The target was NADH dehydrogenase subunit E from Yoonia maricola.

Target sequence: MKKLALTAVLTFATVISAGHLSAQTALKDVAKVRDGIIFVGMAYEISERCDSINARLFRGLNYLQSLRSHARDLGYSEAEIDAYINDDAEKDRLEGIARRQLADLGVIRGDEATYCSVGRAQMDANTRVGWLLR

Starting antibody Fv, numbered sequentially along each chain: VH: EVQLVESGGGLVQPGGSLRLSCAASGFDIRFYQIHWVRQAPGKGLEWVAYINTAIGSTSYADSVKGRFTISADTSKNTAYLQMNSLRAEDTAVYYCARDKGLLIFRLGLDYWGQGTLVTVSS VL: DIQMTQSPSSLSASVGDRVTITCRASQSISDKLAWYQQKPGKAPKLLIYSASSLQSGVPSRFSGSGSGTDFTLTISSLQPEDFATYYCQQNAYTPYTFGQGTKVEIK

In silico complex, binder last:
């Protein structure tokens, strides 16, 4: 093999490796995106089940858009991001995680008072979930 | 009060095109999904498409994919269904509807328009 | 595509009857099921969302149950205004398919 062919392969492999490392990390495993969607899901569940707590709609919108921007900054294409946000199986998985985290915080399904109590505690603690509520 | 009003239906020949409009009032389409659902005369309901402008998400039924395009103009609070390459089986009343779920969530279609009739015949 | 099969396709009942309509999904949809009522010449009306949650303004004689693949809409005591066609819809996975409908008629 010629030195130029080996150097070109290494340079190309470096670019492919950087692109493969970026492309090999699935969006579902990007913590900020995954956790952000879970927090939106938790806040939404609280606002839906507790009549006295409402979602902050513009905060939710801006936060979701910021998660999309974060994925873009990490080098994911618009097509990769679109495939992720349209992945119904992934949405179902993240909803399950959100419900489990609410249960760990003291939510009992069907019991509105527990949603309201957890929601107020999240707001008082100024968590990301609480920041999405009012 | 929440309201949806469809317009743009009519008679069109096979292979033709129509654009349906769904004017929303009483809520901001930036925070809700808008769906199109159709019903052929004497038949059941068929889901057609949705748009979620919050995240730039669209999806289509297989029967219309590649022929229909859903879009929205959030400054006019209006969604659209561009229907191309129309076929006789596209003849239906077309409803636009809102999903009550906020942002990325789906729960059920809580507000519907009155429907607009599209007839595709030679 | 997920097929949604309603049973029965039609039924006749009297005012005061308990009416049960079933909906079966061809694969699991967890609780992602909505029920609608439609009267002739009118748009559908949401009754139940998330399998069992009653929509605001819907009478408590309507209830929904089920999870996974098997779902039920129950009208505990049929009223004159309940004669209509009922549809289920899954909203778990696109396309968000409807059942074929169940027509409830006066006996």
């Amino acid at each position: 093999m010629k030195k130029l062919a080996l150097t070109a392969v290494l340079t190309f492999a470096t670019v492919i490796s950087a692109g493969h490392l970026s492309a090999q990390t699935a969006l579902k495993d990007v913590a900020k995106v995954r956790d952000g969607i879970i927090f939106v899901g938790m806040a939404y569940e609280i606002s839906e089940r507790c009549d006295s707590i409402n979602a902050r709609l513009f905060r939710g919108l801006n936060y979701l858009q910021s998660l999309r921007s974060h994925a873009r900054d990490l080098g994911y294409s618009e097509a990769e991001i679109d495939a992720y946000i349209n992945d119904d199986a992934e949405k179902d998985r993240l909803e399950g995680i959100a419900r489990r985290q609410l249960a760990d915080l003291g939510v009992i399904r069907g019991d509105e008072a527990t949603y309201c109590s957890v929601g107020r505690a999240q707001m008082d603690a100024n968590t990301r979930v609480g920041w999405l509520l009012r | 009060e929440v309201q949806l009003v469809e317009s743009g239906g009519g008679l069109v020949q096979p292979g033709g095109s129509l654009r349906l409009s769904c004017a929303a009032s009483g809520f901001d389409i930036r925070f809700y999904q808008i769906h199109w659902v159709r019903q052929a005369p004497g038949k059941g309901l068929e889901w057609v498409a949705y748009i979620n402008t919050a995240i730039g998400s669209t999806s289509y039924a297989d029967s219309v994919k590649g022929r229909f395009t859903i879009s929205a103009d959030t400054s006019k609070n209006t969604a659209y269904l561009q229907m191309n390459s129309l076929r006789a089986e596209d003849t239906a009343v077309y409803y636009c509807a809102r999903d009550k779920g906020l942002l990325i969530f789906r729960l059920g279609l809580d507000y519907w328009g009155q429907g607009t009739l599209v007839t595709v015949s030679s | 595509d997920i097929q949604m099969t309603q049973s029965p396709s039609s039924l006749s009942a009297s005012v005061g009857d308990r009416v049960t309509i079933t909906c079966r999904a061809s694969q699991s949809i967890s609780d992602k099921l909505a029920w609608y009522q439609q009267k002739p010449g009118k748009a559908p009306k949401l009754l139940i969302y998330s399998a069992s949650s009653l929509q605001s303004g819907v009478p408590s004689r309507f209830s929904g149950s089920g999870s996974g693949t098997d779902f039920t809409l129950t009208i505990s005591s049929l009223q004159p205004e309940d004669f209509a066609t009922y549809y289920c819809q899954q909203n778990a996975y696109t396309p968000y398919t409807f059942g074929q409908g169940t027509k409830v008629e006066i006996k």

All structures and binding effects described here were computed predictions, not experimental findings.

## Candidate 1

The binder with VH p.Ile55Val was predicted to bind about as avidly as the running best, the starting design. In CDR-H2, valine lay against target Leu64 and Ile85 as isoleucine had, and kept the backbone hydrogen bond to target Arg68. The extra methyl group seemed dispensable, but the replacement was not kept.

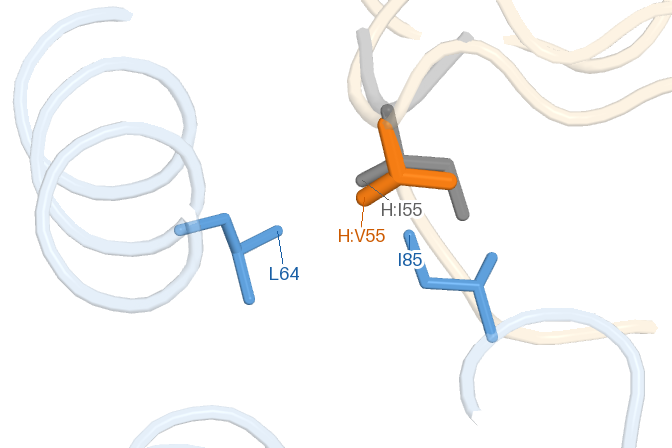
VH p.Ile55Val beside target Leu64 and Ile85, with the old side chain gray, the new one orange and target residues blue. Throughout, dashed lines are the polar contacts of just the one model drawn; the text goes by what most predictions agree on, which may be fewer bonds.

## Candidate 2

VH p.Phe31Trp / VL p.Ser30Thr amounted to a predicted downgrade and was dropped. In CDR-H1, tryptophan covered target Leu57, Phe58 and Leu61 like phenylalanine, while VL position 30 still made no lasting contact. CDR-H2 lost hydrogen bonds to target Asn86 and Arg68. The larger ring may have shifted the binder, though neither replacement was tested alone.

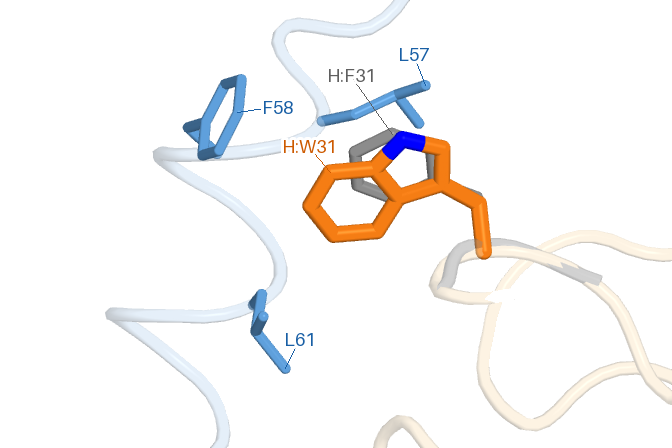
VH p.Phe31Trp near target Leu57, Phe58 and Leu61, with the old binder overlaid on the new pose.

## Candidate 3

For VH p.Arg106Lys, the predicted effect on binding was negligible. Either cation in this CDR-H3 position formed a salt bridge with target Asp88 while lying near the like charge of target Lys91, suggesting that charge mattered more than shape. Arginine stayed.

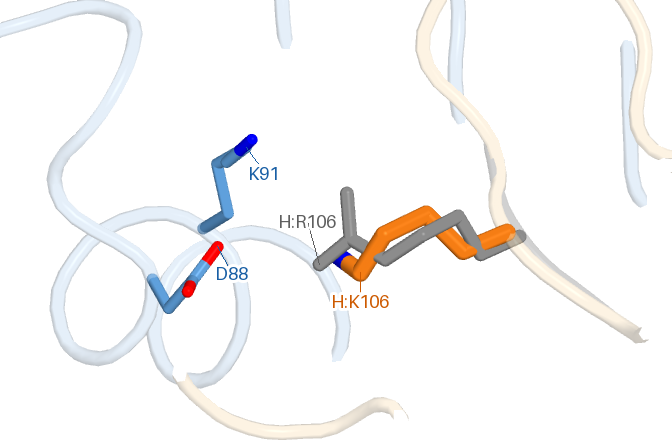
VH p.Arg106Lys with target Asp88 and Lys91.

## Candidate 4

When VH p.Phe31Tyr / VL p.Tyr96Ser was introduced, modelled binding was essentially unchanged. The new tyrosine held target Leu57 and Leu61, but both it and VH Arg30 lost touch with target Phe58. In CDR-L3, serine gave up only a glancing contact with target Asp88. Neither replacement was retained.

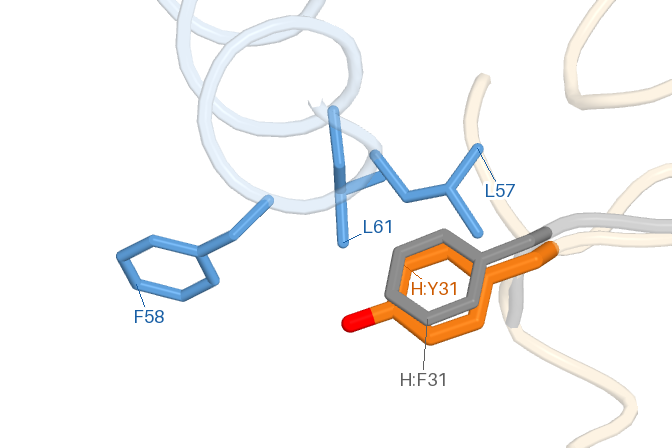
VH p.Phe31Tyr with target Leu57, Phe58 and Leu61.

## Candidate 5

Once VH p.Ile55Val / VL p.Thr94Ser was made, the predicted interaction was strengthened, and this became the running best. Valine preserved isoleucine's contacts, and serine in CDR-L3 preserved the backbone hydrogen bond to target Asp88. VL Tyr96 now rested against that aspartate and hydrogen-bonded to it, while VH Ser57 lost its bond to target Asn86. Since valine alone had been neutral, serine probably contributed, by itself or through the combination.

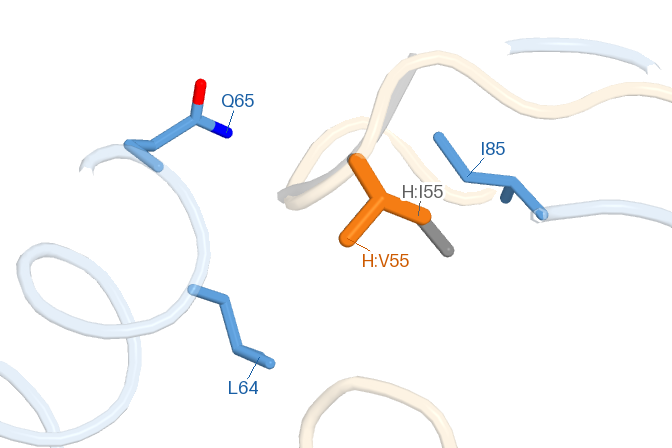
VH p.Ile55Val with target Leu64, Gln65 and Ile85.

## Candidate 6

The binder with VH p.Phe31Pro was expected to bind less avidly than the running best and was discarded. Proline reached target Leu57 but no longer Phe58 or Leu61. Its compact ring and constrained backbone probably covered this hydrophobic patch poorly, and new contacts elsewhere did not make up the difference.

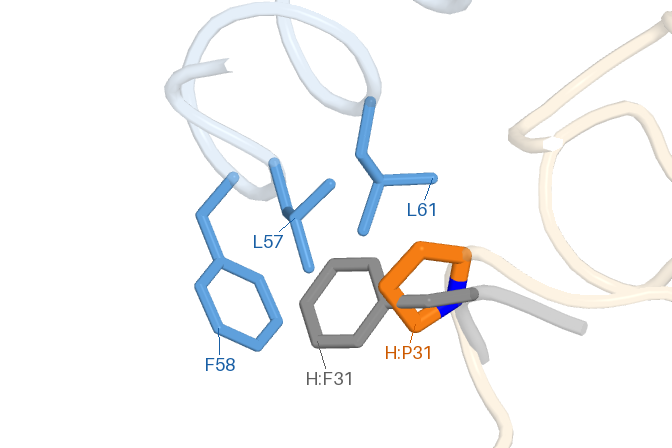
VH p.Phe31Pro with target Leu57, Phe58 and Leu61.

## Candidate 7

VH p.Ala54Thr / VL p.Tyr96Arg counted as a downgrade to computed binding and was set aside. Where alanine in CDR-H2 had only grazed the surface, threonine met target Leu61 and Leu64 and made a backbone hydrogen bond to target Gln65. Arginine exchanged tyrosine's packing and hydrogen bond with target Asp88 for a salt bridge. These apparently useful contacts did not explain the decline.

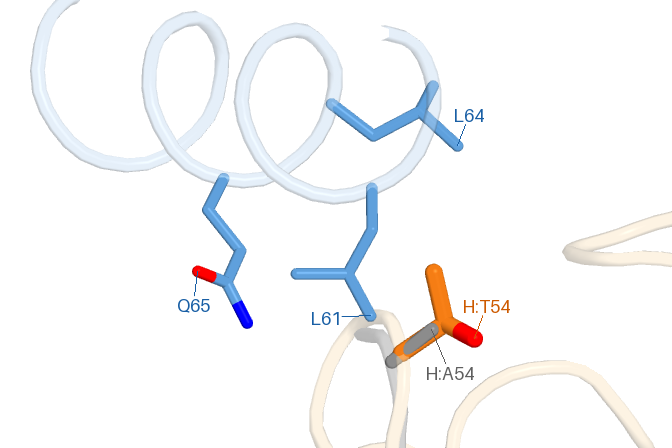
VH p.Ala54Thr with target Leu61, Leu64 and Gln65.

## Candidate 8

The prediction for VL p.Ser52Asp / VL p.Ala92Gly was favorable, and both entered the running best. Serine in CDR-L2 had lacked a stable partner, whereas aspartate formed a salt bridge with Arg109 in a target loop. Glycine in CDR-L3, like alanine, only brushed target Asp88. Elsewhere, VH Lys100 paired with target Glu48, and VH Ser57 regained target Asn86. The new charge pair at VL position 52 was a plausible cause, although it was not isolated here.

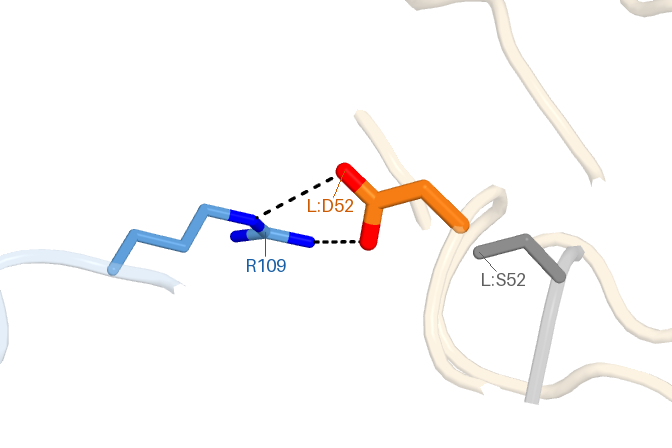
VL p.Ser52Asp with target Arg109.

## Candidate 9

When VH p.Phe31Val was introduced, predicted binding stayed about the same. Valine still touched target Leu57, Phe58 and Leu61, and VH Asp28 added contact with target Phe58. The patch apparently did not require an aromatic partner. Phenylalanine remained.

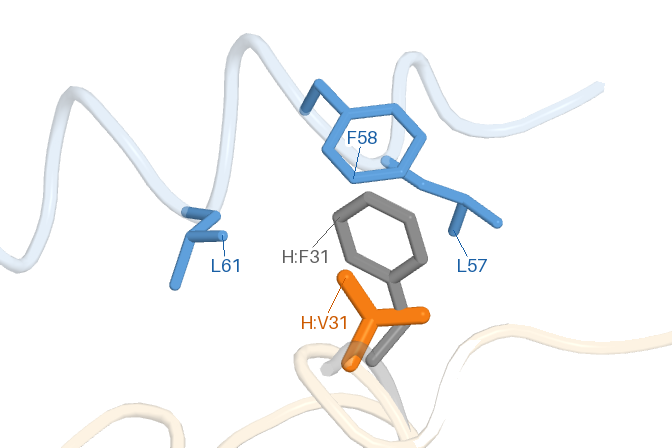
VH p.Phe31Val with target Leu57, Phe58 and Leu61.

## Candidate 10

Once VL p.Asp31His was made, the modelled interaction was about as strong as before, and the running best stood. Aspartate in CDR-L1 had formed salt bridges with target Arg99 and Arg109, and histidine held neither. VL Ser50 also lost its backbone hydrogen bond to target Arg109. Perhaps these contacts gave little net benefit, or renewed packing of VH Ile104 against target Leu64 offset their loss.

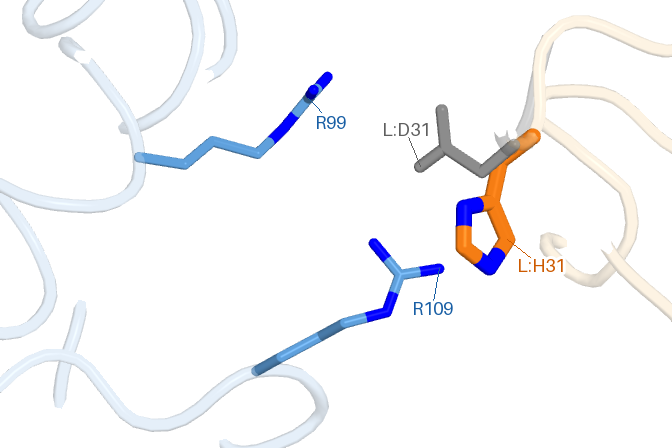
VL p.Asp31His with target Arg99 and Arg109.

## Candidate 11

The binder with VL p.Asp52Trp was predicted to bind less avidly, so aspartate stayed. Tryptophan lost the salt bridge to target Arg109 and found no other partner. The bond from VL Ser50 to that arginine also disappeared, but candidate 10 had tolerated that loss, which pointed to the value of the negative charge at VL position 52.

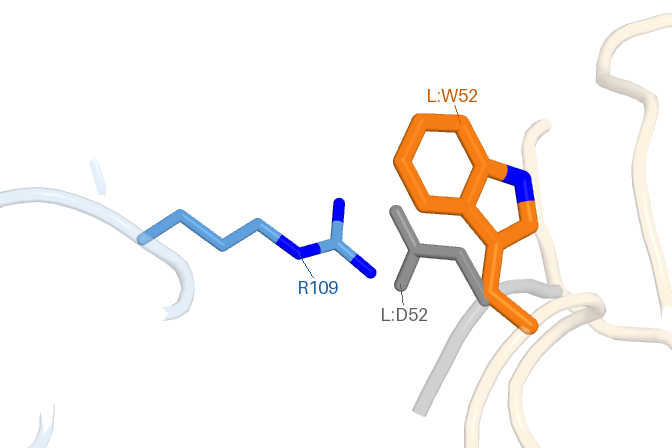
VL p.Asp52Trp with target Arg109.

## Candidate 12

VH p.Phe31Leu / VH p.Leu103Arg was a large downgrade to predicted binding and was rejected. Leucine kept phenylalanine's partners. In CDR-H3, arginine still met target Leu61 and Leu64 but lost target Gly60, and VH Leu107 came away from target Tyr44. Placing a charge against a nonpolar helix face costs hydration without supplying a countercharge. That seemed the likelier cause, though the replacements were not separated.

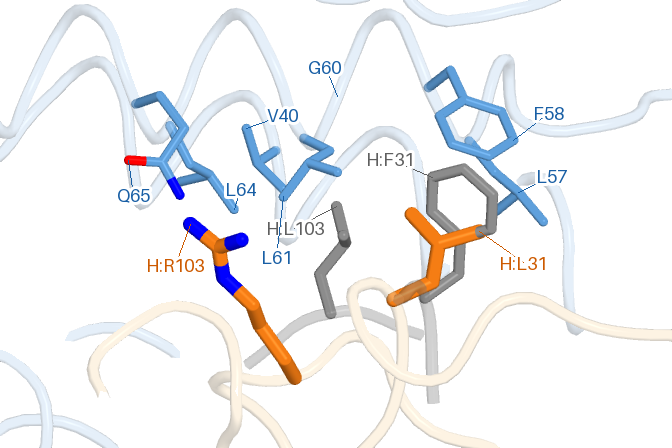
VH p.Phe31Leu / VH p.Leu103Arg with target residues including Leu57, Phe58, Gly60, Leu61 and Leu64.

## Candidate 13

For VH p.Leu107Arg, the computed effect on binding was favorable, giving a new running best. Arginine in CDR-H3 kept leucine's packing against target Tyr44 and Glu48 and added salt bridges to target Glu45, Glu48 and Glu95. Its long stem and charged tip appeared to suit this acidic cluster. That apparently outweighed the nearby positive charge of target Arg99 and the loss of the bonds from VH Lys100 and VL Tyr49 to target Glu48.

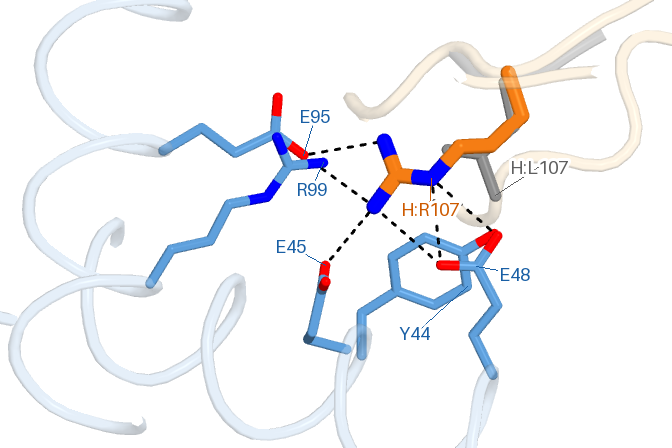
VH p.Leu107Arg with target Tyr44, Glu45, Glu48, Glu95 and Arg99.

## Candidate 14

When VH p.Leu102Gly / VH p.Leu103Phe was introduced into CDR-H3, predicted binding was essentially unchanged. Glycine traded packing against target Tyr44 and Leu57 for a backbone hydrogen bond to that tyrosine. Phenylalanine covered target Gly60, Leu61 and Leu64 as leucine had, consistent with a preference for nonpolar residues there. The pair was not carried forward.

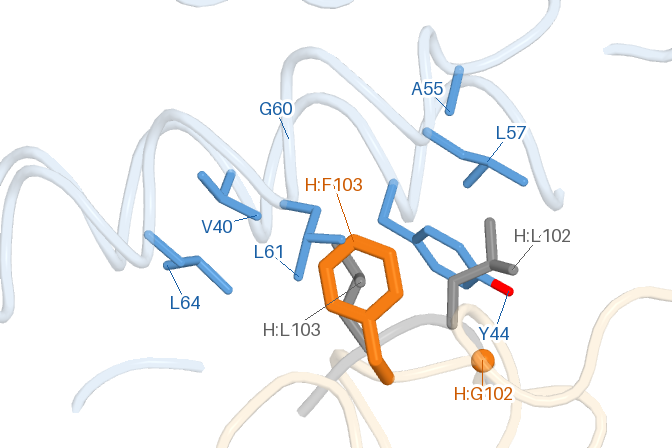
VH p.Leu102Gly / VH p.Leu103Phe with target residues including Tyr44, Leu57, Gly60, Leu61 and Leu64.

## Candidate 15

Once VH p.Phe31Tyr was made alone, the predicted interaction was preserved as in the running best. The ring still lay on target Leu57, Phe58 and Leu61, although VH Arg30 lost target Phe58. The added hydroxyl seemed tolerated without benefit and was not adopted.

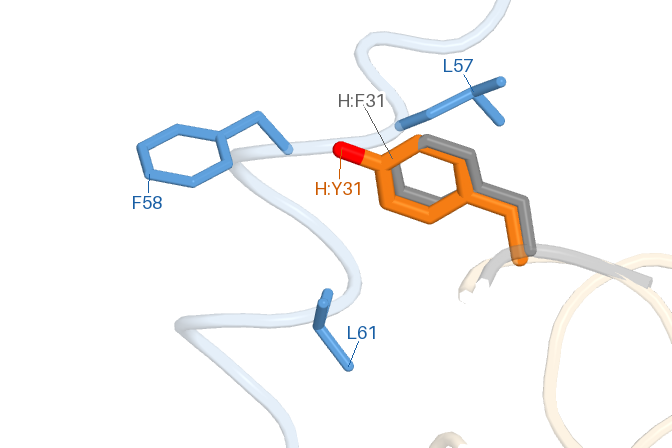
VH p.Phe31Tyr beside target Leu57, Phe58 and Leu61.

## Candidate 16

The binder with VH p.Arg107Val was expected to bind less avidly, and arginine was retained. Valine touched only target Tyr44, giving up the salt bridges to the glutamates. VH Lys100 and VL Tyr49 recovered their bonds to target Glu48, but this apparently could not compensate for a short, uncharged side chain.

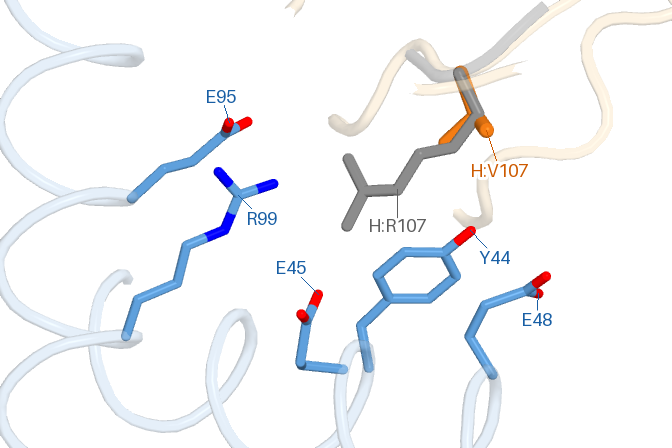
VH p.Arg107Val with target Tyr44, Glu45, Glu48, Glu95 and Arg99.

## Candidate 17

VH p.Leu102Phe / VH p.Arg107Asn was neutral for predicted binding and was not kept. Asparagine lost arginine's salt bridges but lay against target Tyr44 and hydrogen-bonded to it. Phenylalanine extended leucine's reach from target Tyr44 and Leu57 to target Val40 and Gly60. Either gain might have balanced the missing charge.

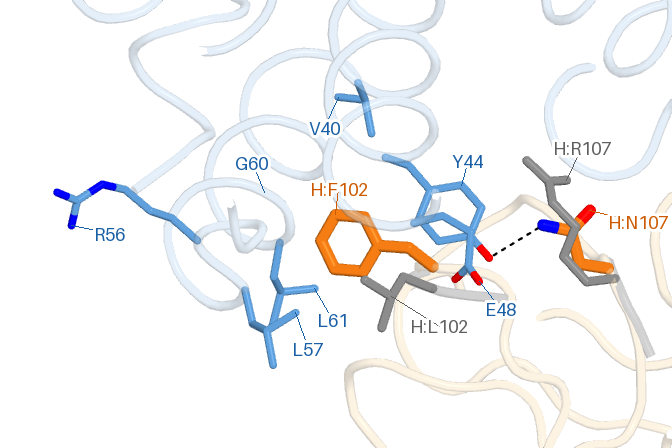
VH p.Leu102Phe / VH p.Arg107Asn with target residues including Val40, Tyr44, Glu48, Leu57 and Gly60.

## The overall best

Candidate 13 was the overall best, with far better predicted binding than the starting design. It carried VH p.Ile55Val / VH p.Leu107Arg / VL p.Ser52Asp / VL p.Ala92Gly / VL p.Thr94Ser.

Final sequence: VH: EVQLVESGGGLVQPGGSLRLSCAASGFDIRFYQIHWVRQAPGKGLEWVAYINTAVGSTSYADSVKGRFTISADTSKNTAYLQMNSLRAEDTAVYYCARDKGLLIFRRGLDYWGQGTLVTVSS VL: DIQMTQSPSSLSASVGDRVTITCRASQSISDKLAWYQQKPGKAPKLLIYSADSLQSGVPSRFSGSGSGTDFTLTISSLQPEDFATYYCQQNGYSPYTFGQGTKVEIK

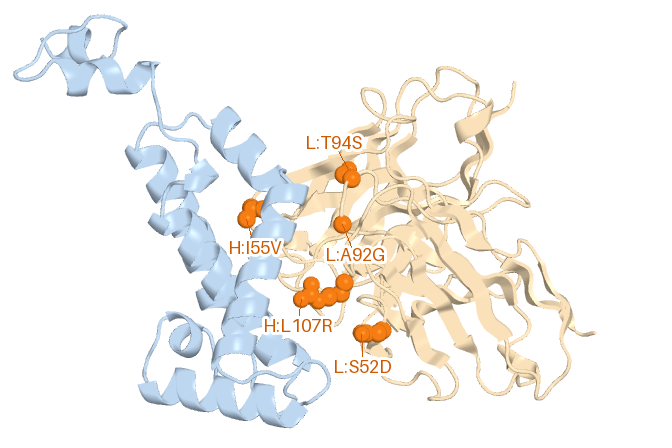
The whole final complex, with the target pale blue, the binder pale orange and side chains that differ from the start as orange spheres.

## What the predictions favored

The predictions favored nonpolar side chains against the target helix bearing Leu57 to Leu64. Leucine suited VH position 103, and phenylalanine was tolerated there alongside a neighboring replacement. At VH position 31, phenylalanine, tyrosine and valine all served. VH Leu102 and Phe105 extended the nonpolar contact to target Tyr44, Val40 and Gly41.

Around that patch, they favored complementary charges: arginine at VH position 107 for target Glu45, Glu48 and Glu95, and aspartate at VL position 52 for target Arg109. Target Asp88 accepted arginine or lysine at VH position 106 and was also held by VL Tyr96 and the backbone of VL Ser94. Not every salt bridge was needed, since VL Asp31 could become histidine, and VH Asn107 sufficed when paired with VH Phe102.

The predictions argued against proline at VH position 31, valine at VH position 107 and tryptophan at VL position 52. From paired replacements only, they also cautioned against VH Trp31, against VH Thr54 with VL Arg96, and most strongly against the pair that put arginine into the hydrophobic contact at VH position 103.